# Fitting a helical minibinder to a MerR family regulator

How do you cover a protein surface where greasy side chains sit among charges of both signs? Burying hydrocarbon is usually favorable, but taking water away from a charge is costly unless a partner replaces it. That is the problem posed by this patch of helices and loops on a MerR family transcriptional regulator from Streptosporangiaceae.

Target sequence: MRISELSAKSGVAIPTIKYYLREGMLHQGEQTAATRAEYDETHLRRLRLIRALLDVGRLSVASIKKIVAAVEDESMPVHQMLGTAHWALSPAVEPEPGEEWQAARAEVDAFVKDLGWDVHPDAPTRDELAQTLIRMRQLGVPVDLAPYVEVVRKLVSEVEMRAIPFDGPRDAAVEALVLGTVLYGRALDTLRRMAQESESARRMSSPPGQAEGA

Starting minibinder, 93 residues: GYAELQRAIDATQRQVAAVRAAIDARSSDPYERRRQNHVLKDQVAELQRQLLAQLDARGALPDGTDEKDDLGRQLREIARQLREQEEELRRSN

Predicted structure:
């Protein structure tokens, strides 16, 4: 198909498609004449992926190029490709060197080991959790993660993993991972805040110190 | 219209120049430089989102005018500058 048809089918404006081509985010079309290129269903799938990475993932152009390179590298196992995209979603954690940080990371590493979870030693989620634990302790927020583990294990295994087409096109698998990570995360956060509001309202209808058998 | 888009492009160009200046003024201390790089990478990503919105807005304008062609040239220059800034921040990580 011509670029005008690609634009119409994808909903992406022609100048934006040309930008993606120049940046190497979108692969070149097949040249059929001096001034013409032909595009196909692989371009439609890639534009859909790029839109998900930009709009939902809020990833930088550099991160998107890295993910696209992983998608195009058929020698890379699917798990490693998905890991590339998953790690790009992590916020930066810049740990201050010292004993507090080392202790928090060792605690997280032991926690992951005790759960029997297969998490890469360099996964940014280890640093994210370590920083969170440090802040919870500094601010006097109680640390009890066991109920969160049970909820997360159920949600990931029963819902989120089923949404990923592991045996489908690599673009589709990465898109599903990114959409699921962000949108299920947003839904969980929103529902948790709604439940907090509801529980607070319920407690305010009871006399202090007596309603719950305290 | 062309005037609204030109104003948005001008504002983006000023911010791209400010990011360029901030990159050049980064600390010589490697630890502080890494912290500065994260902030600057976020700013570049936001300017890339502005660029994408402006590319969409240009695509909606009538074809075949000198004004539309000039807007396209300005957007390509912004894209080039943002690509260079992003790559420089990546290398100095």
């Amino acid at each position: 198909m011509r670029i005008s048809e690609l634009s119409a089918k994808s909903g992406v404006a022609i100048p934006t498609i040309k930008y993606y081509l120049r940046e190497g985010m979108l692969h070149q079309g097949e040249q059929t004449a001096a001034t013409r290129a032909e595009y196909d269903e692989t371009h439609l799938r890639r534009l859909r992926l790029i839109r998900a990475l930009l709009d939902v993932g809020r990833l930088s152009v550099a991160s998107i190029k890295k993910i696209v390179a992983a998608v195009e590298d058929e020698s890379m196992p699917v798990h490693q490709m998905l890991g590339t995209a998953h790690w790009a979603l992590s916020p930066a954690v810049e740990p201050e060197p010292g004993e507090e940080w080392q202790a928090a990371r060792a605690e997280v590493d032991a926690f992951v080991k005790d759960l029997g979870w297969d998490v890469h030693p360099d996964a940014p989620t280890r640093d994210e959790l370590a920083q969170t634990l440090i802040r919870m302790r500094q601010l006097g927020v109680p640390v009890d993660l066991a109920p969160y583990v049970e909820v997360v294990r159920k949600l990931v295994s029963e819902v989120e993993m089923r949404a990923i087409p592991f045996d489908g096109p690599r673009d589709a698998a990465v898109e599903a991972l990114v959409l699921g990570t962000v949108l299920y995360g947003r839904a969980l956060d929103t529902l948790r805040r709604m439940a907090q509001e509801s529980e607070s309202a319920r407690r305010m209808s009871s006399p202090p110190g007596q309603a719950e058998g305290a | 219209g062309y005037a609204e888009l030109q104003r948005a492009i001008d504002a983006t160009q000023r911010q791209v120049a400010a990011v360029r200046a901030a990159i050049d003024a980064r600390s010589s201390d490697p630890y502080e430089r890494r912290r500065q790089n994260h902030v600057l990478k976020d700013q570049v990503a936001e300017l890339q989102r502005q660029l994408l919105a402006q590319l969409d807005a240009r695509g909606a304008l009538p074809d075949g005018t000198d004004e539309k062609d000039d807007l396209g040239r300005q957007l390509r220059e912004i894209a080039r500058q943002l690509r260079e800034q992003e790559e420089e921040l990546r290398r100095s990580n």

Every structure here is computed rather than measured, as is every verdict on whether binding rises, falls or holds. Each variant is compared with its parent, the best design so far. Mutations are always in the binder, and target residues are labelled as such.

## Arg90Glu

Arg90, on helix 3, has no steady contact with the target. Should reversing its charge be avoided?

Result: No, predicted binding improves greatly, and this variant becomes the parent.

Glu90 rests against target Ala62 and forms a salt bridge with target Lys66, a lysine that arginine would likely repel. Elsewhere, binder Arg34 gains a bridge to target Glu94.

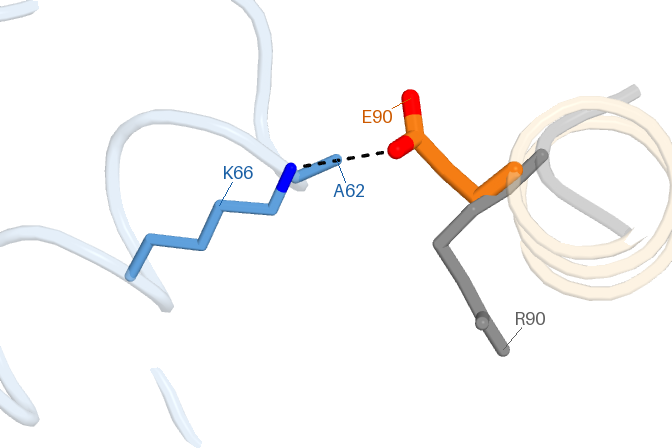
Arg90Glu beside target Ala62 and Lys66, with the old side chain gray, the new one orange and target residues blue. Each close-up shows one of several predicted models, with close polar atoms joined by dashes; a bond that most other predictions lack is treated as absent in the text.

## Arg58Leu and Arg76Asp

Binder Arg58, on helix 2, only grazes target Pro15, while Arg76, on helix 3, lies against target Arg22. How does replacing both fare?

Result: It fares better in the prediction, and both mutations carry forward.

Leu58 settles onto the target proline's nonpolar ring, and Asp76 forms a salt bridge with target Arg22. Either could explain the gain.

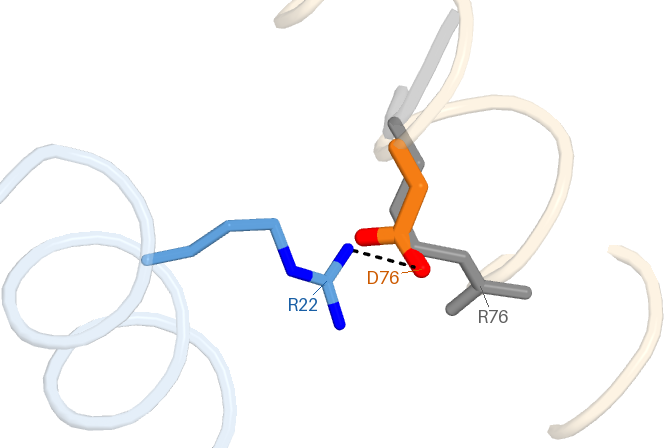
Arg76Asp beside target Arg22.

## Arg34Tyr and Leu55Lys

On helix 2, Arg34 pairs with target Glu94, and Leu55 covers target Pro15, Thr16 and Tyr19. Is this variant a gain or a loss?

Result: Seemingly a large loss of predicted binding. The parent stays.

Tyr34 finds no lasting partner. Lys55 keeps leucine's neighbors but brings a positive charge near target Arg22. Repulsion and charge burial are plausible costs, though the lost salt bridge may contribute.

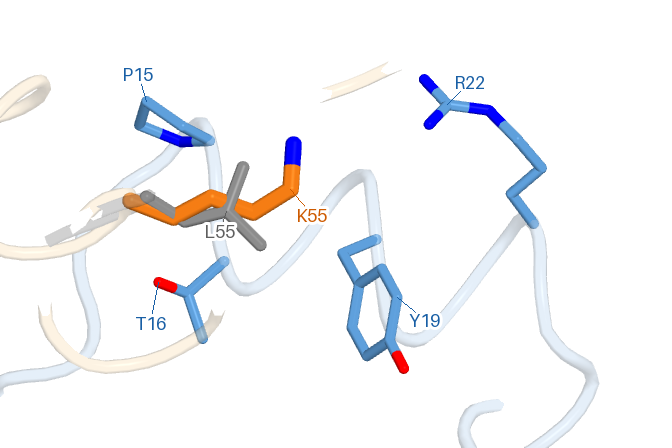
Leu55Lys among target Pro15, Thr16, Tyr19 and Arg22.

## Arg49Asp and Leu55Glu

Arg49, on helix 2, touches target Arg58 despite their like charges, and Leu55 sits on target Pro15, Thr16 and Tyr19. Does making both acidic help or hurt?

Result: It hurts predicted binding badly, so neither mutation is kept.

The variant cannot be placed reliably on the target, leaving no contacts to interpret. A charge at position 55 is again a suspect, but Asp49 could share the blame.

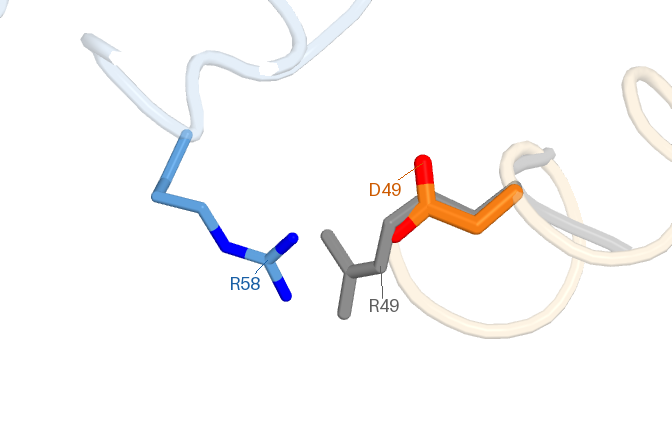
Arg49Asp near target Arg58, with the variant laid onto the parent's pose.

## Asp76Arg

Asp76 makes a salt bridge with target Arg22. Should restoring the original arginine be avoided?

Result: Not necessarily; it is predicted to be neutral. The parent keeps Asp76.

Arg76 lies against target Arg22, like charges together, with no evident penalty, perhaps because water screens them. This suggests that Leu58 supplied most of the gain when it arrived alongside Asp76.

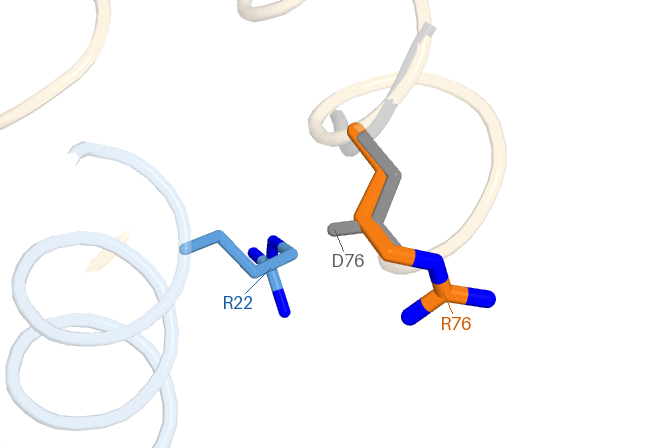
Asp76Arg beside target Arg22.

## Tyr31Ala and Arg34Leu

On helix 2, Tyr31 leans on target Pro97 and Arg34 pairs with target Glu94. How does this variant compare with the parent?

Result: It fares about equally in modelled binding and is set aside.

Neither new residue holds onto the target, and binder His38 loses target Glu94. These loop contacts may be worth little, or a new salt bridge from binder Glu86 to target Lys65 may compensate.

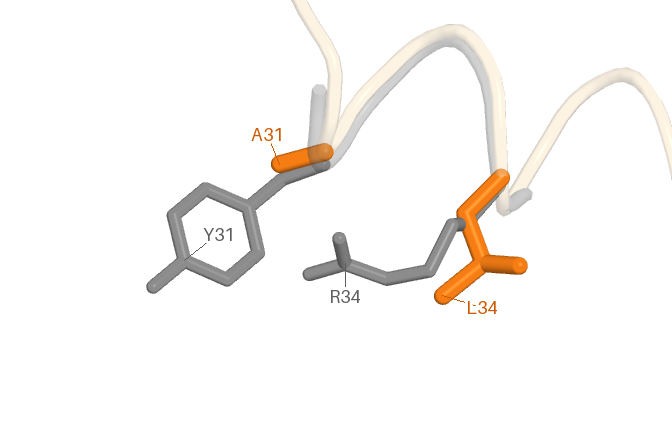
Tyr31Ala and Arg34Leu, with the parent laid onto the new pose and no target residue close enough to draw.

## Gln48Phe and Glu90Asp

Gln48, on helix 2, touches target Val61, while Glu90 meets target Ala62 and Lys66. Do these mutations add up to a gain or a loss?

Result: A loss, by the prediction. The parent stands.

Phe48 still touches target Val61, but Asp90 loses both partners. Aspartate is one carbon shorter than glutamate, so reach probably matters as well as charge, although the bulky phenylalanine may carry its own cost.

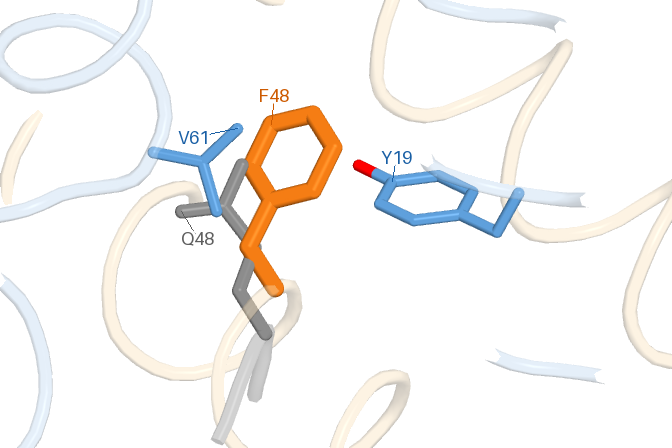
Gln48Phe near target Tyr19 and Val61.

## Arg34Val and Asp76Glu

Arg34 bridges to target Glu94, and Asp76 to target Arg22. Does changing them help or hurt?

Result: Neither. Computed binding holds, and the parent is retained.

Glu76 preserves its salt bridge, while Val34 loses contact and binder Glu86 again picks up target Lys65. Arg34 looks dispensable, which points toward Lys55 as the trouble in the earlier pairing with Tyr34.

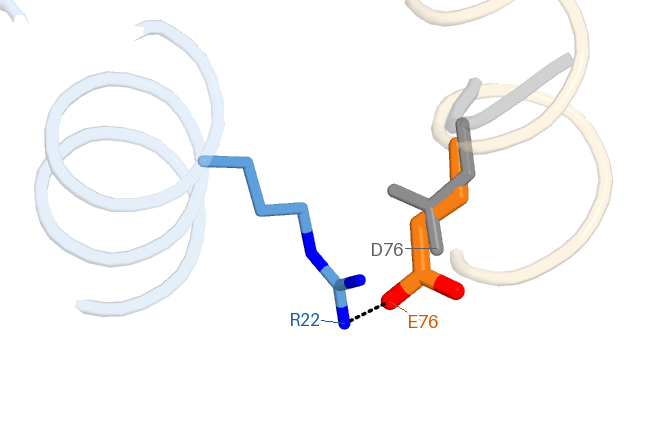
Asp76Glu beside target Arg22.

## Leu55Phe

Leu55 nestles against target Pro15, Thr16 and Tyr19. Should an aromatic ring be avoided here?

Result: Not necessarily; predicted binding is about the same. Leucine stays.

Phe55 covers the same residues, and binder Asp56 regains a hydrogen bond to target Thr16. The patch seems to accept a larger side chain when it is nonpolar.

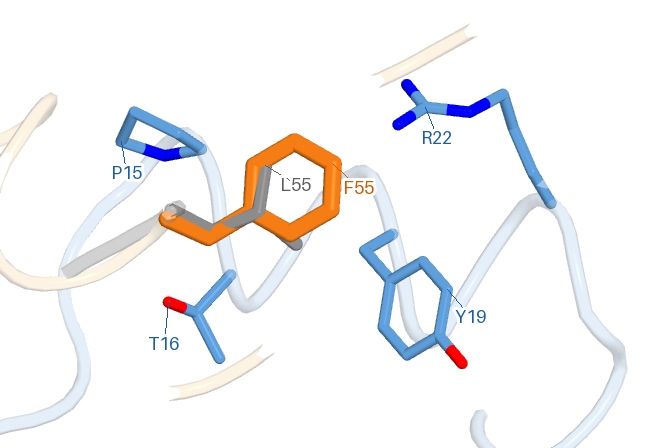
Leu55Phe among target Pro15, Thr16, Tyr19 and Arg22.

## Arg35Lys and Leu52Val

On the parent's helix 2, Arg35 has no steady partner, while Leu52 contacts target Tyr19, Tyr20 and Leu54. How do two smaller side chains fare?

Result: They are predicted to fare better, making this the new parent.

Lys35 lies against target Glu94, and Val52 keeps both tyrosines but loses target Leu54. Binder Glu46 gains a salt bridge with target Arg58. The helix may be seating itself differently, but neither mutation can be credited alone.

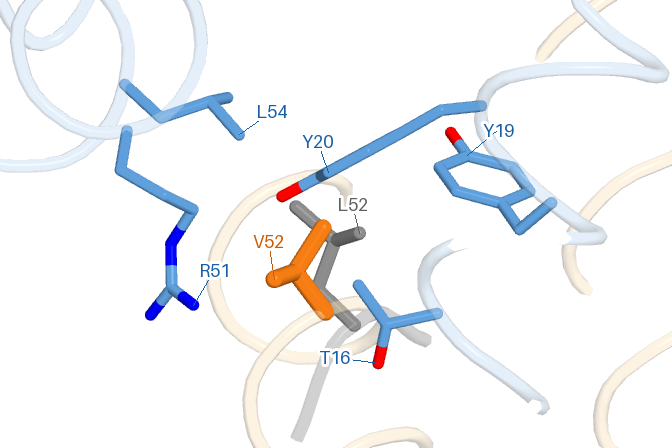
Leu52Val with target Tyr19, Tyr20, Leu54 and their neighbors.

## Leu55Met and Glu86Asp

Leu55 covers target Pro15, Thr16 and Tyr19. Glu86, on helix 3, hydrogen-bonds to target Ser60 and the backbone of target Ala62. Is this pair of mutations a gain or a loss?

Result: Seemingly neither; the prediction is a wash, and the parent remains.

Met55 occupies the same patch. Asp86 keeps those hydrogen bonds and also reaches the backbone of target Val61. Both replacements appear to preserve the chemistry that matters.

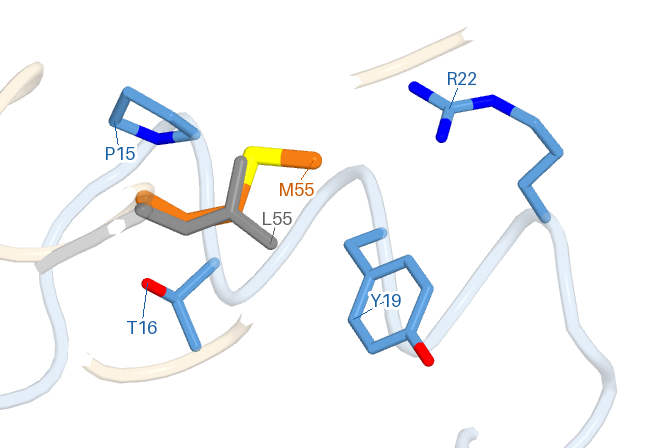
Leu55Met among target Pro15, Thr16, Tyr19 and Arg22.

## Tyr31Arg and Gln48Glu

Tyr31 rests on target Glu94, Glu96 and Pro97, and Gln48 hydrogen-bonds to the backbone of target Val61. Does adding charges help or hurt?

Result: Neither, as modelled, so the mutations are not adopted.

Arg31 forms a salt bridge with target Glu96 and hydrogen bonds to the loop's backbone, while Glu48 retains glutamine's contacts. The added bonds may only repay the cost of displacing water.

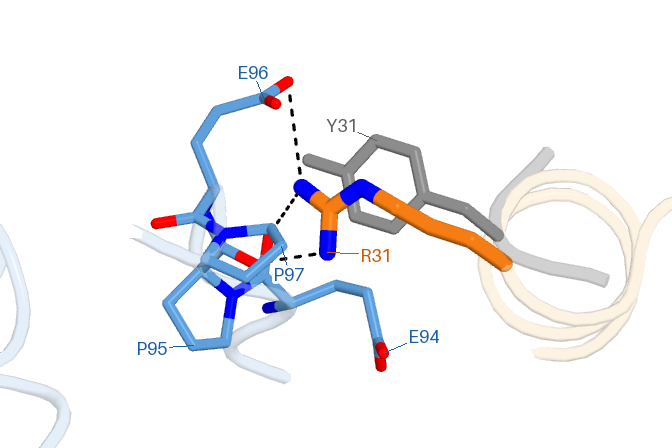
Tyr31Arg beside target Glu94, Pro95, Glu96 and Pro97.

## Leu55Asp and Glu86Phe

Leu55 lies on target Pro15, Thr16 and Tyr19, and Glu86 hydrogen-bonds to target Ser60 and Ala62. Should this combination be avoided?

Result: Yes, predicted binding drops sharply. The parent is unchanged.

No reliable bound arrangement emerges. Aspartate would put a charge on a largely nonpolar patch, and phenylalanine cannot make glutamate's hydrogen bonds, so either or both could be responsible.

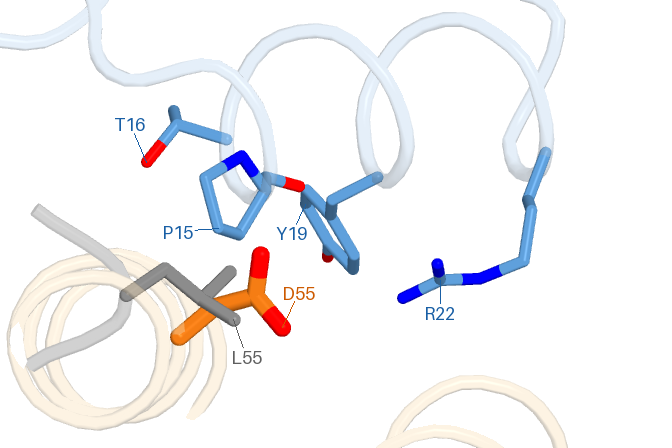
Leu55Asp with target Pro15, Thr16, Tyr19 and Arg22.

## His38Val

His38, on helix 2, touches target Ala92 and hydrogen-bonds to target Glu94. How does valine fare in its place?

Result: About equally, in computed binding. Histidine stays.

Val38 touches both target residues without the hydrogen bond, suggesting that this bond adds little.

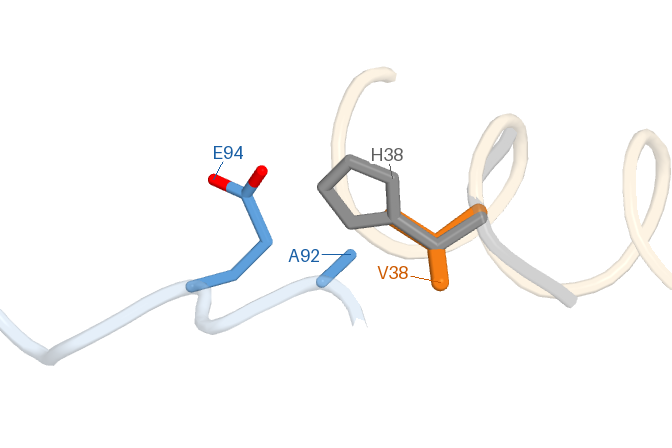
His38Val beside target Ala92 and Glu94.

## Asp56Met and Arg83Lys

Asp56, on helix 2, hydrogen-bonds to target Thr16, and Arg83, on helix 3, bridges to target Glu23. Is replacing them a gain or a loss?

Result: Apparently a wash for predicted binding, and neither is carried forward.

Met56 keeps a backbone hydrogen bond to target Thr16 and spreads across target Val12, Ala13 and Thr16. Lys83 hardly reaches target Glu23. New packing may offset the lost polar contacts, or both changes may be minor.

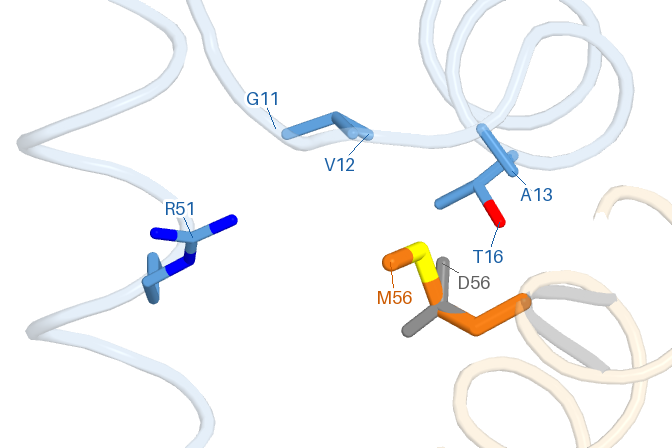
Asp56Met with target Val12, Ala13, Thr16 and their neighbors.

## What this target wants from a binder

The best design combines Arg35Lys, Leu52Val, Arg58Leu, Arg76Asp and Arg90Glu. Its interface is modelled with confidence, and it is predicted to bind far better than the start.

Final sequence: GYAELQRAIDATQRQVAAVRAAIDARSSDPYERRKQNHVLKDQVAELQRQLVAQLDALGALPDGTDEKDDLGRQLDEIARQLREQEEELERSN

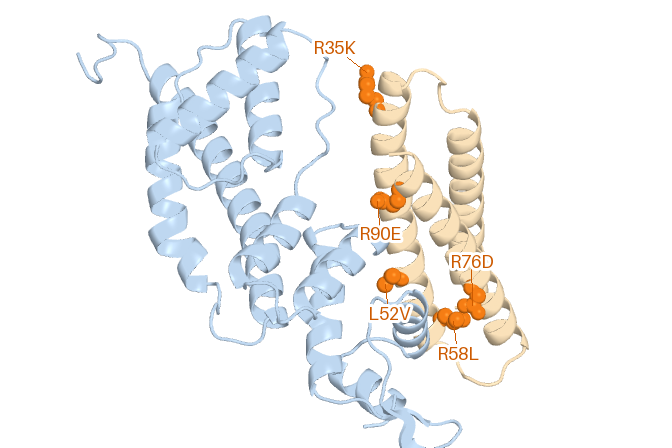
The final complex, with the target pale blue, the binder pale orange and side chains that differ from the start as orange spheres.

The predictions favor a nonpolar center, with binder Leu51, Val52, Leu55, Leu58 and Ala79 covering the target's Pro15, Thr16, Tyr19 and Tyr20. Position 55 accepts leucine, phenylalanine or methionine. Charge there looks best avoided: every variant carrying one fares far worse, though each also has a second mutation.

Around that center, they favor acidic side chains on helix 3. Glutamate at 90, long enough to reach target Lys66, gives the clearest single predicted gain, and shortening it looks risky. Either glutamate or aspartate at 86 can hydrogen-bond to target Ser60 and the nearby backbone.

Binder positions 31, 34, 38 and 76 appear forgiving, even when a salt bridge or hydrogen bond disappears. The predictions favor keeping the nonpolar patch covered and target Lys66 paired over adding polar contacts at those positions.